# Side-chain swaps in a minibinder against a Rieske 2Fe-2S domain-containing protein

The target is a Rieske 2Fe-2S domain-containing protein from Armatimonadota.

Target sequence: MPFSQTEIALKSVNLGSIQQIPPGEGREFAVDGELIAIFHSRNGKTYATQALCPHRQAPLADGLLGGATLQCPYHAWKFDLETGRKLGDDACELDTYAVNLTAAGEIILTL

Starting minibinder: NLENINFSEEEPEKVVERLLKRESKEYAESVAKFYKENEVSDEDFVRFIKKMAKKEGYSDEEIKRIILEIARELQ

The two are predicted to dock like this:
Amino acid sequence: MPFSQTEIALKSVNLGSIQQIPPGEGREFAVDGELIAIFHSRNGKTYATQALCPHRQAPLADGLLGGATLQCPYHAWKFDLETGRKLGDDACELDTYAVNLTAAGEIILTL
Amino acid sequence: NLENINFSEEEPEKVVERLLKRESKEYAESVAKFYKENEVSDEDFVRFIKKMAKKEGYSDEEIKRIILEIARELQ
């Protein structure tokens, strides 16, 4: 039997237009009691992670974005936004979330 | 004309070191390396540096003066 989607309690939330996030920038959203960072990369993709860096709770949305790589603003830790993994070692990993844009350019986050 | 400065020619480590004096030289080198290796746009680099410098207490006038001094040194 195929796997039932009801065994995974995921939901999708529409966060509004991607235009609220200029290209190259990130924005923090409060979603169901969690803080989520959404990044609008110049590579044409959108990424979603936990809002705060695990090192010193730096706001990741304020980081420097280069393609799918994010540099944390406080201590220059670097993360791969596709996997959440810290570059250079395995000290930590960001929570990441599925995020997509509708044809109309609205952000659909899946938690 | 801060937006007209080509940071790929101005040694971005020096920009970070001068504007983010509270940060270590190691931090400045890491930010500059990230800018170079990930082909970060000059617009995004400038926006990031200005944001961090303002958090360190620099005024817009001070940021402008320092960036222009760096540009003069490269002439």
């Amino acid at each position: 039997m195929p796997f039932s989607q009801t065994e995974i309690a995921l939901k999708s939330v529409n966060l509004g237009s991607i235009q609220q996030i200029p290209p190259g920038e990130g924005r923090e959203f409060a979603v169901d009691g969690e803080l989520i960072a959404i990044f609008h990369s110049r590579n044409g993709k959108t990424y979603a992670t936990q809002a705060l860096c695990p090192h010193r709770q730096a706001p990741l949305a304020d980081g420097l974005l280069g393609g799918a790589t994010l540099q944390c603003p406080y201590h220059a830790w670097k993360f791969d936004l596709e996997t959440g993994r810290k570059l250079g070692d395995d000290a930590c990993e960001l929570d990441t979330y599925a995020v997509n844009l509708t044809a109309a350019g609205e952000i659909i986050l899946t938690l | 004309n801060l937006e007209n400065i080509n940071f790929s020619e101005e040694e971005p480590e020096k920009v970070v070191e001068r504007l983010l004096k509270r940060e270590s030289k190691e931090y400045a080198e890491s930010v500059a390396k990230f800018y170079k290796e990930n082909e970060v746009s000059d617009e995004d680099f400038v926006r990031f540096i200005k944001k961090m410098a303002k958090k360190e207490g620099y005024s817009d006038e001070e940021i402008k003066r320092i960036i222009l001094e760096i540009a003069r040194e490269l002439q």

Every structure and outcome here comes from computational prediction, and none is measured.

## F34->Q and F48->M

The first candidate carries F34->Q and F48->M, and is predicted to bind far more weakly than the starting design. Originally, F34 in binder helix 2 lies against the target's L64, L65, G66, T69, L70, Q71 and K78, while F48 in helix 3 covers the target's G63, L64 and P73. With both rings gone, the binder cannot be placed reliably. Lost hydrophobic packing is the likely cause, though the two swaps cannot be judged separately.

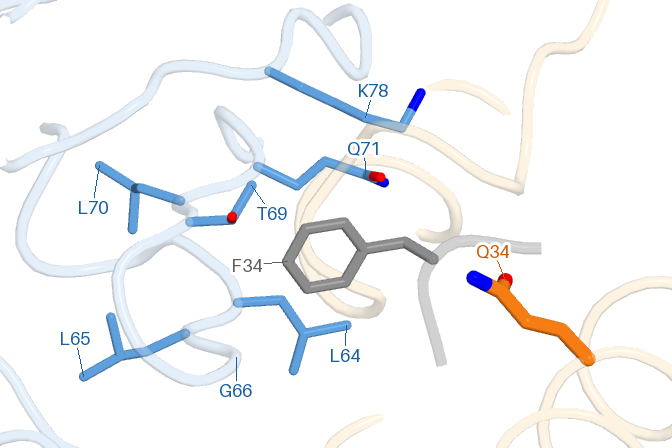
F34->Q, overlaid on the earlier pose near target residues L64, L70, Q71 and K78, with the old side chain gray, the new one orange and the target's residues blue. Each close-up shows one of several predicted models, with close polar atoms joined by dashes; the discussion ignores those that don't recur across predictions.

## F48->A

With F48->A alone in place, predicted binding falls far below that of the starting design. Alanine leaves only a methyl group where the ring meets the target's G63, L64 and P73, and again no trustworthy pose emerges. This nonpolar patch appears to need substantial cover.

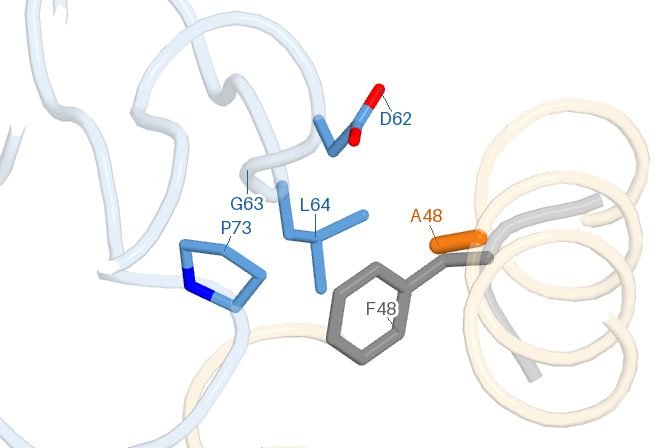
F48->A beside target residues D62, G63, L64 and P73.

## E23->Y and I49->V

For E23->Y with I49->V, the prediction is that binding is up. E23, in a binder loop, only grazes the target's Y74, and the new tyrosine makes no consistent contact in this candidate. Position 49, in helix 3, has no steady target partner as either isoleucine or valine. The contacts do not explain the gain, and neither swap can take sole credit. Both are carried forward in the best design so far.

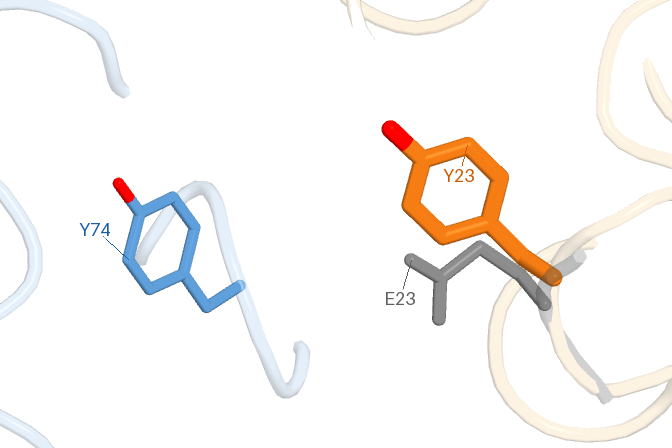
E23->Y near target residue Y74.

## Y27->F and F48->L

Given Y27->F and F48->L, modelled binding drops steeply from the best design so far. Y27, in binder helix 2, hydrogen-bonds to the backbone of the target's P73 and rests against P73, Y74, H75 and A76. Phenylalanine lacks the hydroxyl for that bond, while leucine at binder position 48 replaces a flat ring with a smaller, branched group. Either loss could matter, and the pose is too uncertain to read new contacts from.

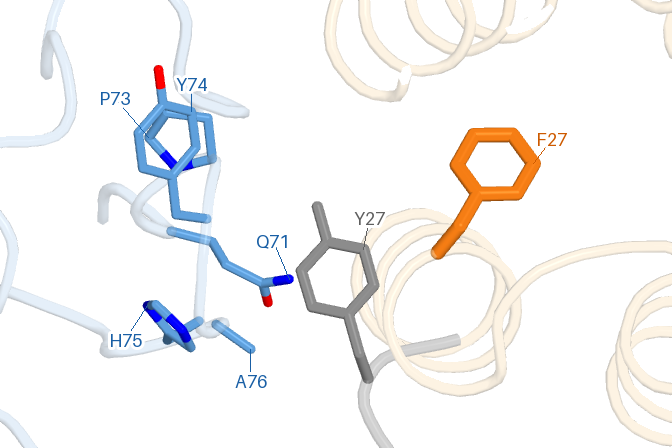
Y27->F, overlaid on the earlier pose, with target residues P73, Y74, H75 and A76.

## P12->A

This candidate carries P12->A and is predicted to outperform the best design so far. Position 12 sits in binder helix 1, and neither residue keeps up any contact with the target. Alanine generally suits a helix better than proline, so the benefit may come through the binder's own fold, but that is an inference. The swap is kept alongside E23->Y and I49->V.

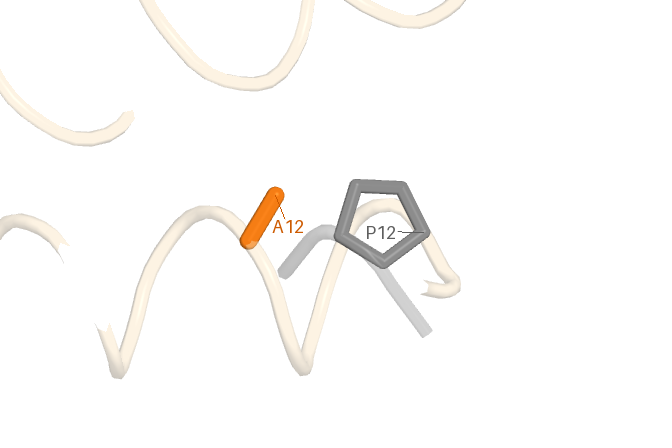
P12->A, with no target residue near enough to be drawn.

## Y27->R and F34->A

With Y27->R and F34->A in place, the binder is expected to fall far short of the best design so far. Arginine at 27 hydrogen-bonds to the backbone of the target's Y74 instead of P73, and its packing shrinks to Y74 and H75. Alanine at 34 merely brushes the target's L64, Q71 and K78.

Elsewhere, binder Y23 trades the packing it has by now on the target's Y74 for a hydrogen bond to the P73 backbone, and binder K51 gains one to the backbone of the target's D62. These new bonds apparently cannot make up for two lost aromatic rings.

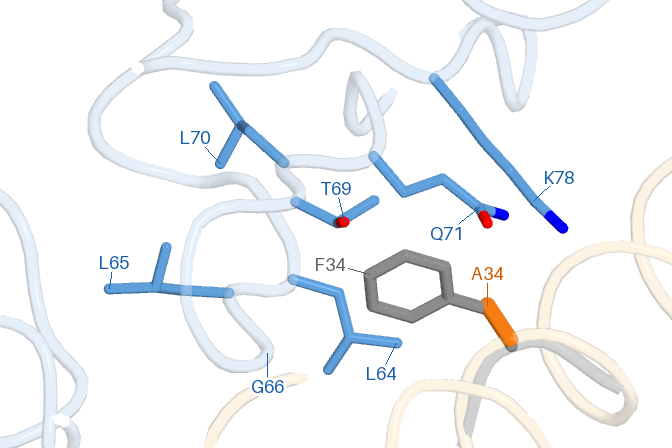
F34->A facing target residues L64 to G66, T69 to Q71, and K78.

## F48->M and K55->G

The computed call for F48->M with K55->G is that binding is sharply down. Methionine still reaches the target's L64 but gives up G63 and P73. Glycine removes the salt bridge from binder position 55 to the target's D62, and may also loosen helix 3. Binder V40 leaves the target's L64, while binder D44 picks up its G24. Poorer cover of the nonpolar patch plausibly contributes, although the swaps are not separated here.

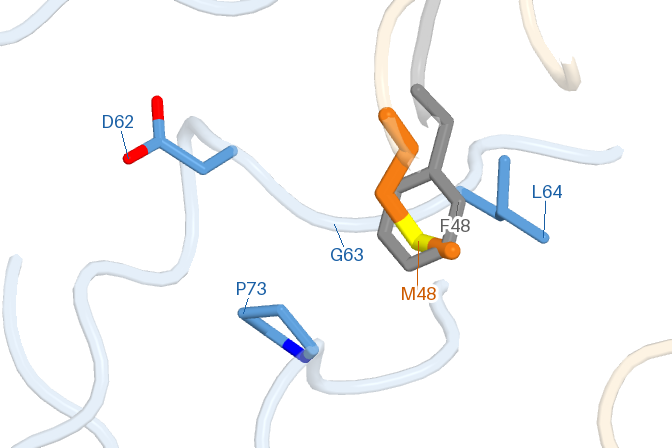
F48->M with target residues D62, G63, L64 and P73.

## M52->E

Given M52->E, predicted binding drops. M52, in binder helix 3, leans on the target's P73. Glutamate loses that contact and brings a negative charge close to the target's D62, so it probably costs both nonpolar packing and a good charge match.

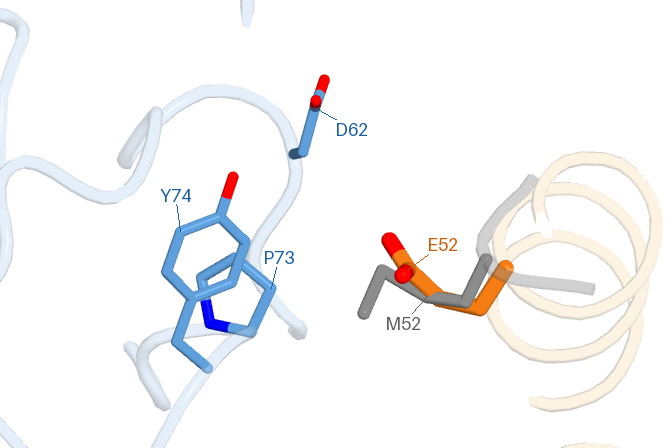
M52->E near target residues D62, P73 and Y74.

## E43->K

The binder carrying E43->K roughly matches the best design so far in predicted binding. E43, in helix 3, forms a salt bridge with the target's R42, which lysine hardly touches. That bridge seems dispensable, perhaps because binder D44 also pairs with the same arginine. The swap is not kept.

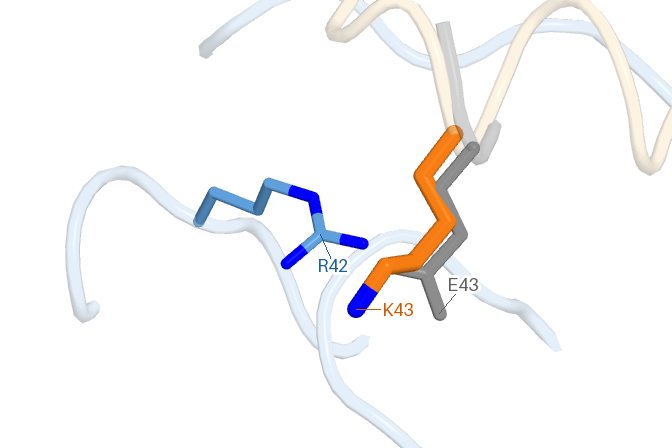
E43->K beside target residue R42.

## F48->L

With F48->L as the only swap, the binder is predicted to trail the best design so far by a wide margin. Leucine retains the target's L64 and P73 but misses G63. Binder V40 also loses the target's L64, and binder K55 its salt bridge to D62, while binder S41 gains a hydrogen bond to the target's R42. Hydrophobicity alone is evidently insufficient at position 48: the ring's size and flat shape may seat the neighbouring residues as well.

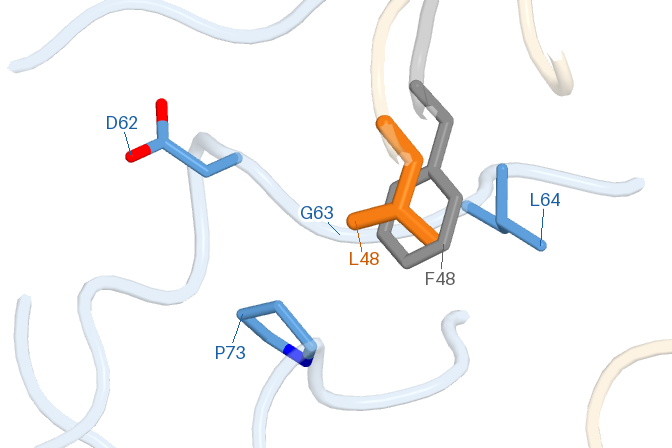
F48->L against target residues D62, G63, L64 and P73.

## R47->Y and M52->R

For R47->Y with M52->R, both in helix 3, computed binding is down. Tyrosine stays against the target's E25 but cannot form the salt bridge that R47 makes there. Arginine at 52 touches the target's P73 and Y74, placing a charged side chain where a nonpolar one sat. Binder K55 loses its bridge to the target's D62, and binder S30 gains a backbone hydrogen bond to the target's Q71. Charge may suit position 52 poorly, though this pair cannot establish that.

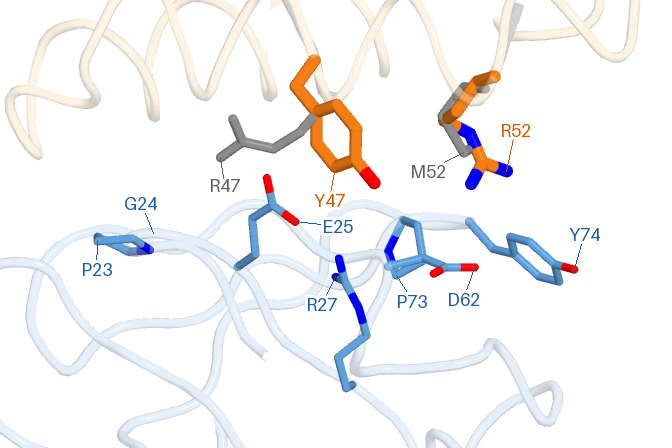
R47->Y and M52->R with target residues including E25, D62, P73 and Y74.

## E43->D and D44->M

Given E43->D and D44->M, modelled binding weakens. Both original helix 3 residues form salt bridges with the target's R42. Aspartate at 43 preserves its bridge, whereas methionine at 44 lies against the target's G24 and E25 instead. Binder S41 now touches and hydrogen-bonds to R42, apparently without compensating. The lost bridge at 44 is the likelier cause.

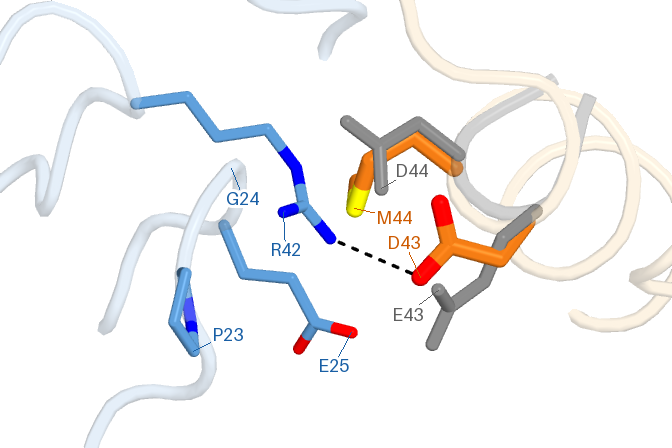
E43->D and D44->M near target residues P23, G24, E25 and R42.

## R47->T

This candidate carries R47->T and is predicted to bind about as well as the best design so far. Threonine gives up the salt bridge to the target's E25 and only skims that residue, but it also removes a positive charge from beside the target's R42. These effects may offset each other, and binder S30 adds a backbone hydrogen bond to the target's Q71. The design retains R47.

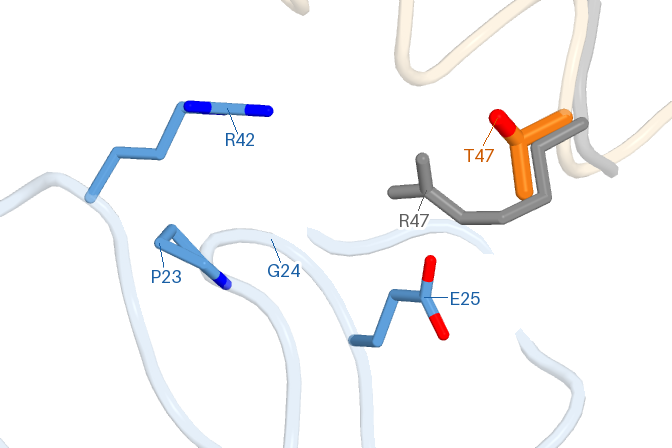
R47->T with target residues P23, G24, E25 and R42.

## D44->E

With D44->E in place, the binder is expected to underperform the best design so far. The charge is unchanged, but the longer side chain abandons the target's R42 and settles against G24 and E25, next to another negative charge. Binder S41 again takes up contact with R42. Position 44 seems to depend on reach as well as charge, so even one extra methylene group can be costly.

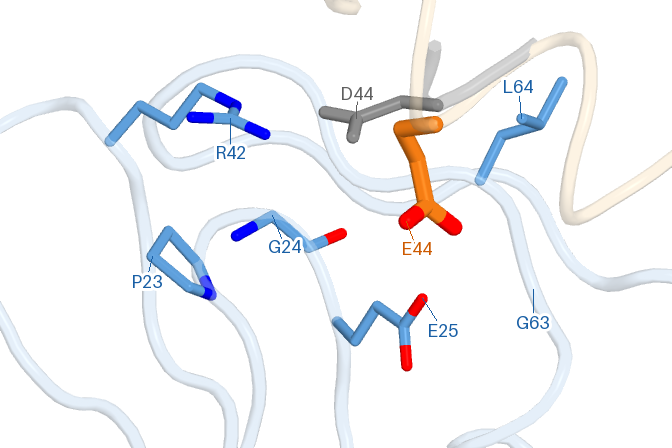
D44->E among target residues including G24, E25 and R42.

## K51->Y

The prediction for K51->Y is that binding is essentially flat. K51, in binder helix 3, lies against the target's D62 and forms a salt bridge with it. Tyrosine keeps the packing and offers a hydrogen bond instead. Binder K55 also loses its bridge to D62, while binder S30 and S41 gain hydrogen bonds to the target's K78 and R42, respectively. Hydrogen bonds can apparently stand in for the charged pairs here, but the swap is not adopted.

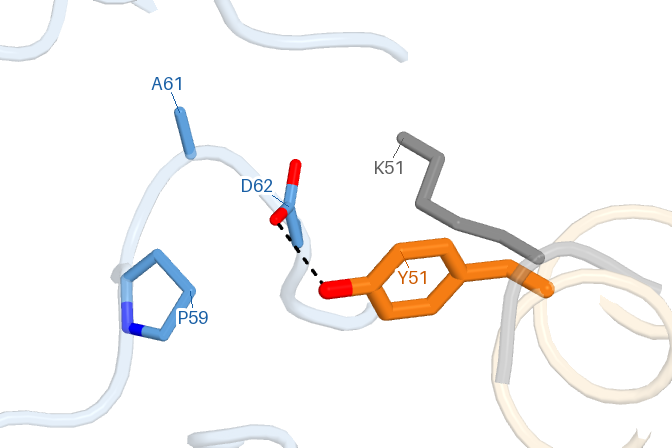
K51->Y beside target residues P59, A61 and D62.

## V40->I and S41->L

Given V40->I and S41->L, both in a binder loop, predicted binding stays about level. Isoleucine keeps valine's contact with the target's L64 and adds G66, and leucine rests on the target's R42, which serine scarcely reaches. Meanwhile, binder F34 loses the target's G66 and L70. Packing seems to be redistributed without net benefit, and neither swap is kept.

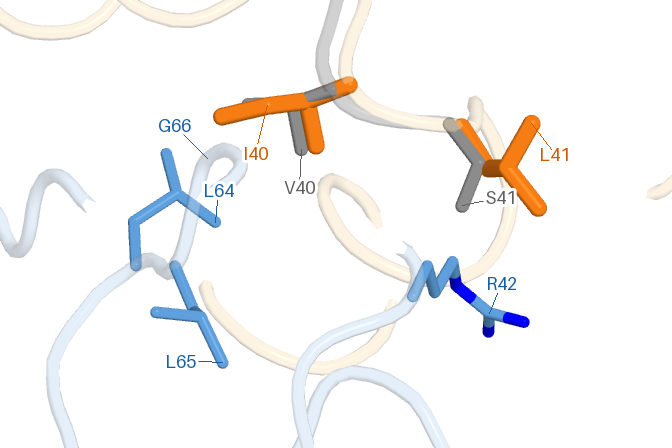
V40->I and S41->L with target residues R42, L64, L65 and G66.

## R47->K

The binder carrying R47->K is computed to be on a par with the best design so far. Lysine maintains the salt bridge to the target's E25, without arginine's packing there or its closeness to the target's R42. Binder S30 and S41 gain hydrogen bonds to the target's Q71 and R42. Together with the threonine result, this suggests a tolerant position. The swap is not carried forward.

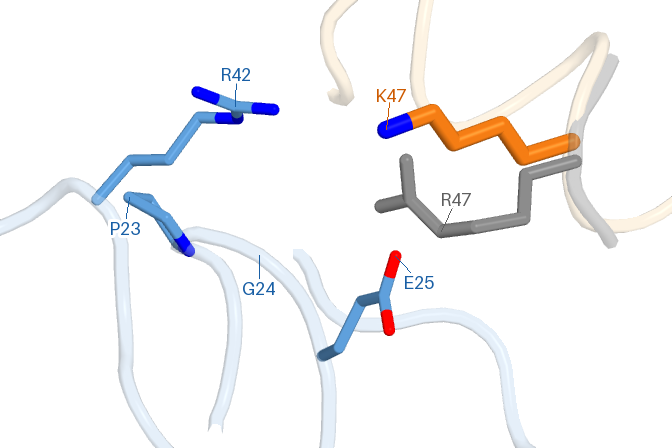
R47->K near target residues P23, G24, E25 and R42.

## The final design: P12->A, E23->Y and I49->V

The best design overall is: NLENINFSEEEAEKVVERLLKRYSKEYAESVAKFYKENEVSDEDFVRFVKKMAKKEGYSDEEIKRIILEIARELQ

It is predicted to bind far better than the starting design, with a confidently modelled interface. Of its three swapped residues, only Y23 has a steady partner, the target's Y74, so direct contacts explain little of the improvement.

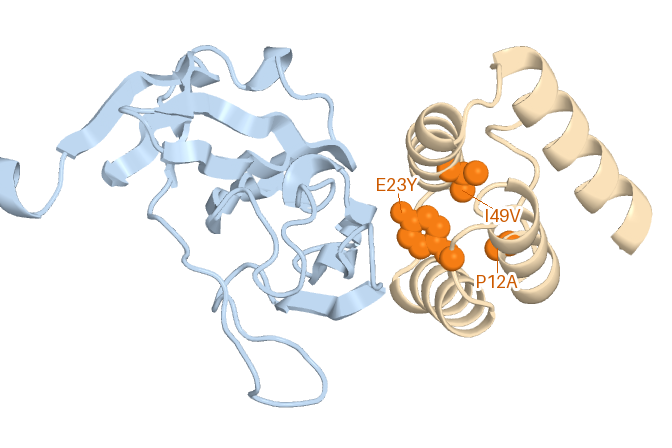
The final complex, with the target pale blue, the binder pale orange and the side chains from P12->A, E23->Y and I49->V as orange spheres.

## What this target wants from a binder

The predictions favor an aromatic core at the interface. The clearest case is phenylalanine at binder position 48, over the target's G63, L64 and P73, where alanine or leucine alone is very costly. They also favor keeping F34 on the target's strands around L64 and Q71, and Y27 on its loop at P73, though these two are changed only in paired swaps.

Around that core, the predictions favor nonpolar methionine at 52 beside the target's P73, and short, acidic aspartate at 44 paired with its R42. Binder positions 40, 41, 43, 47 and 51 accept some variation. Alanine at 12 is favored, as is Y23 together with V49. The changes to avoid are removing the core rings, lengthening the side chain at 44, and bringing negative charge close to the target's E25 or D62.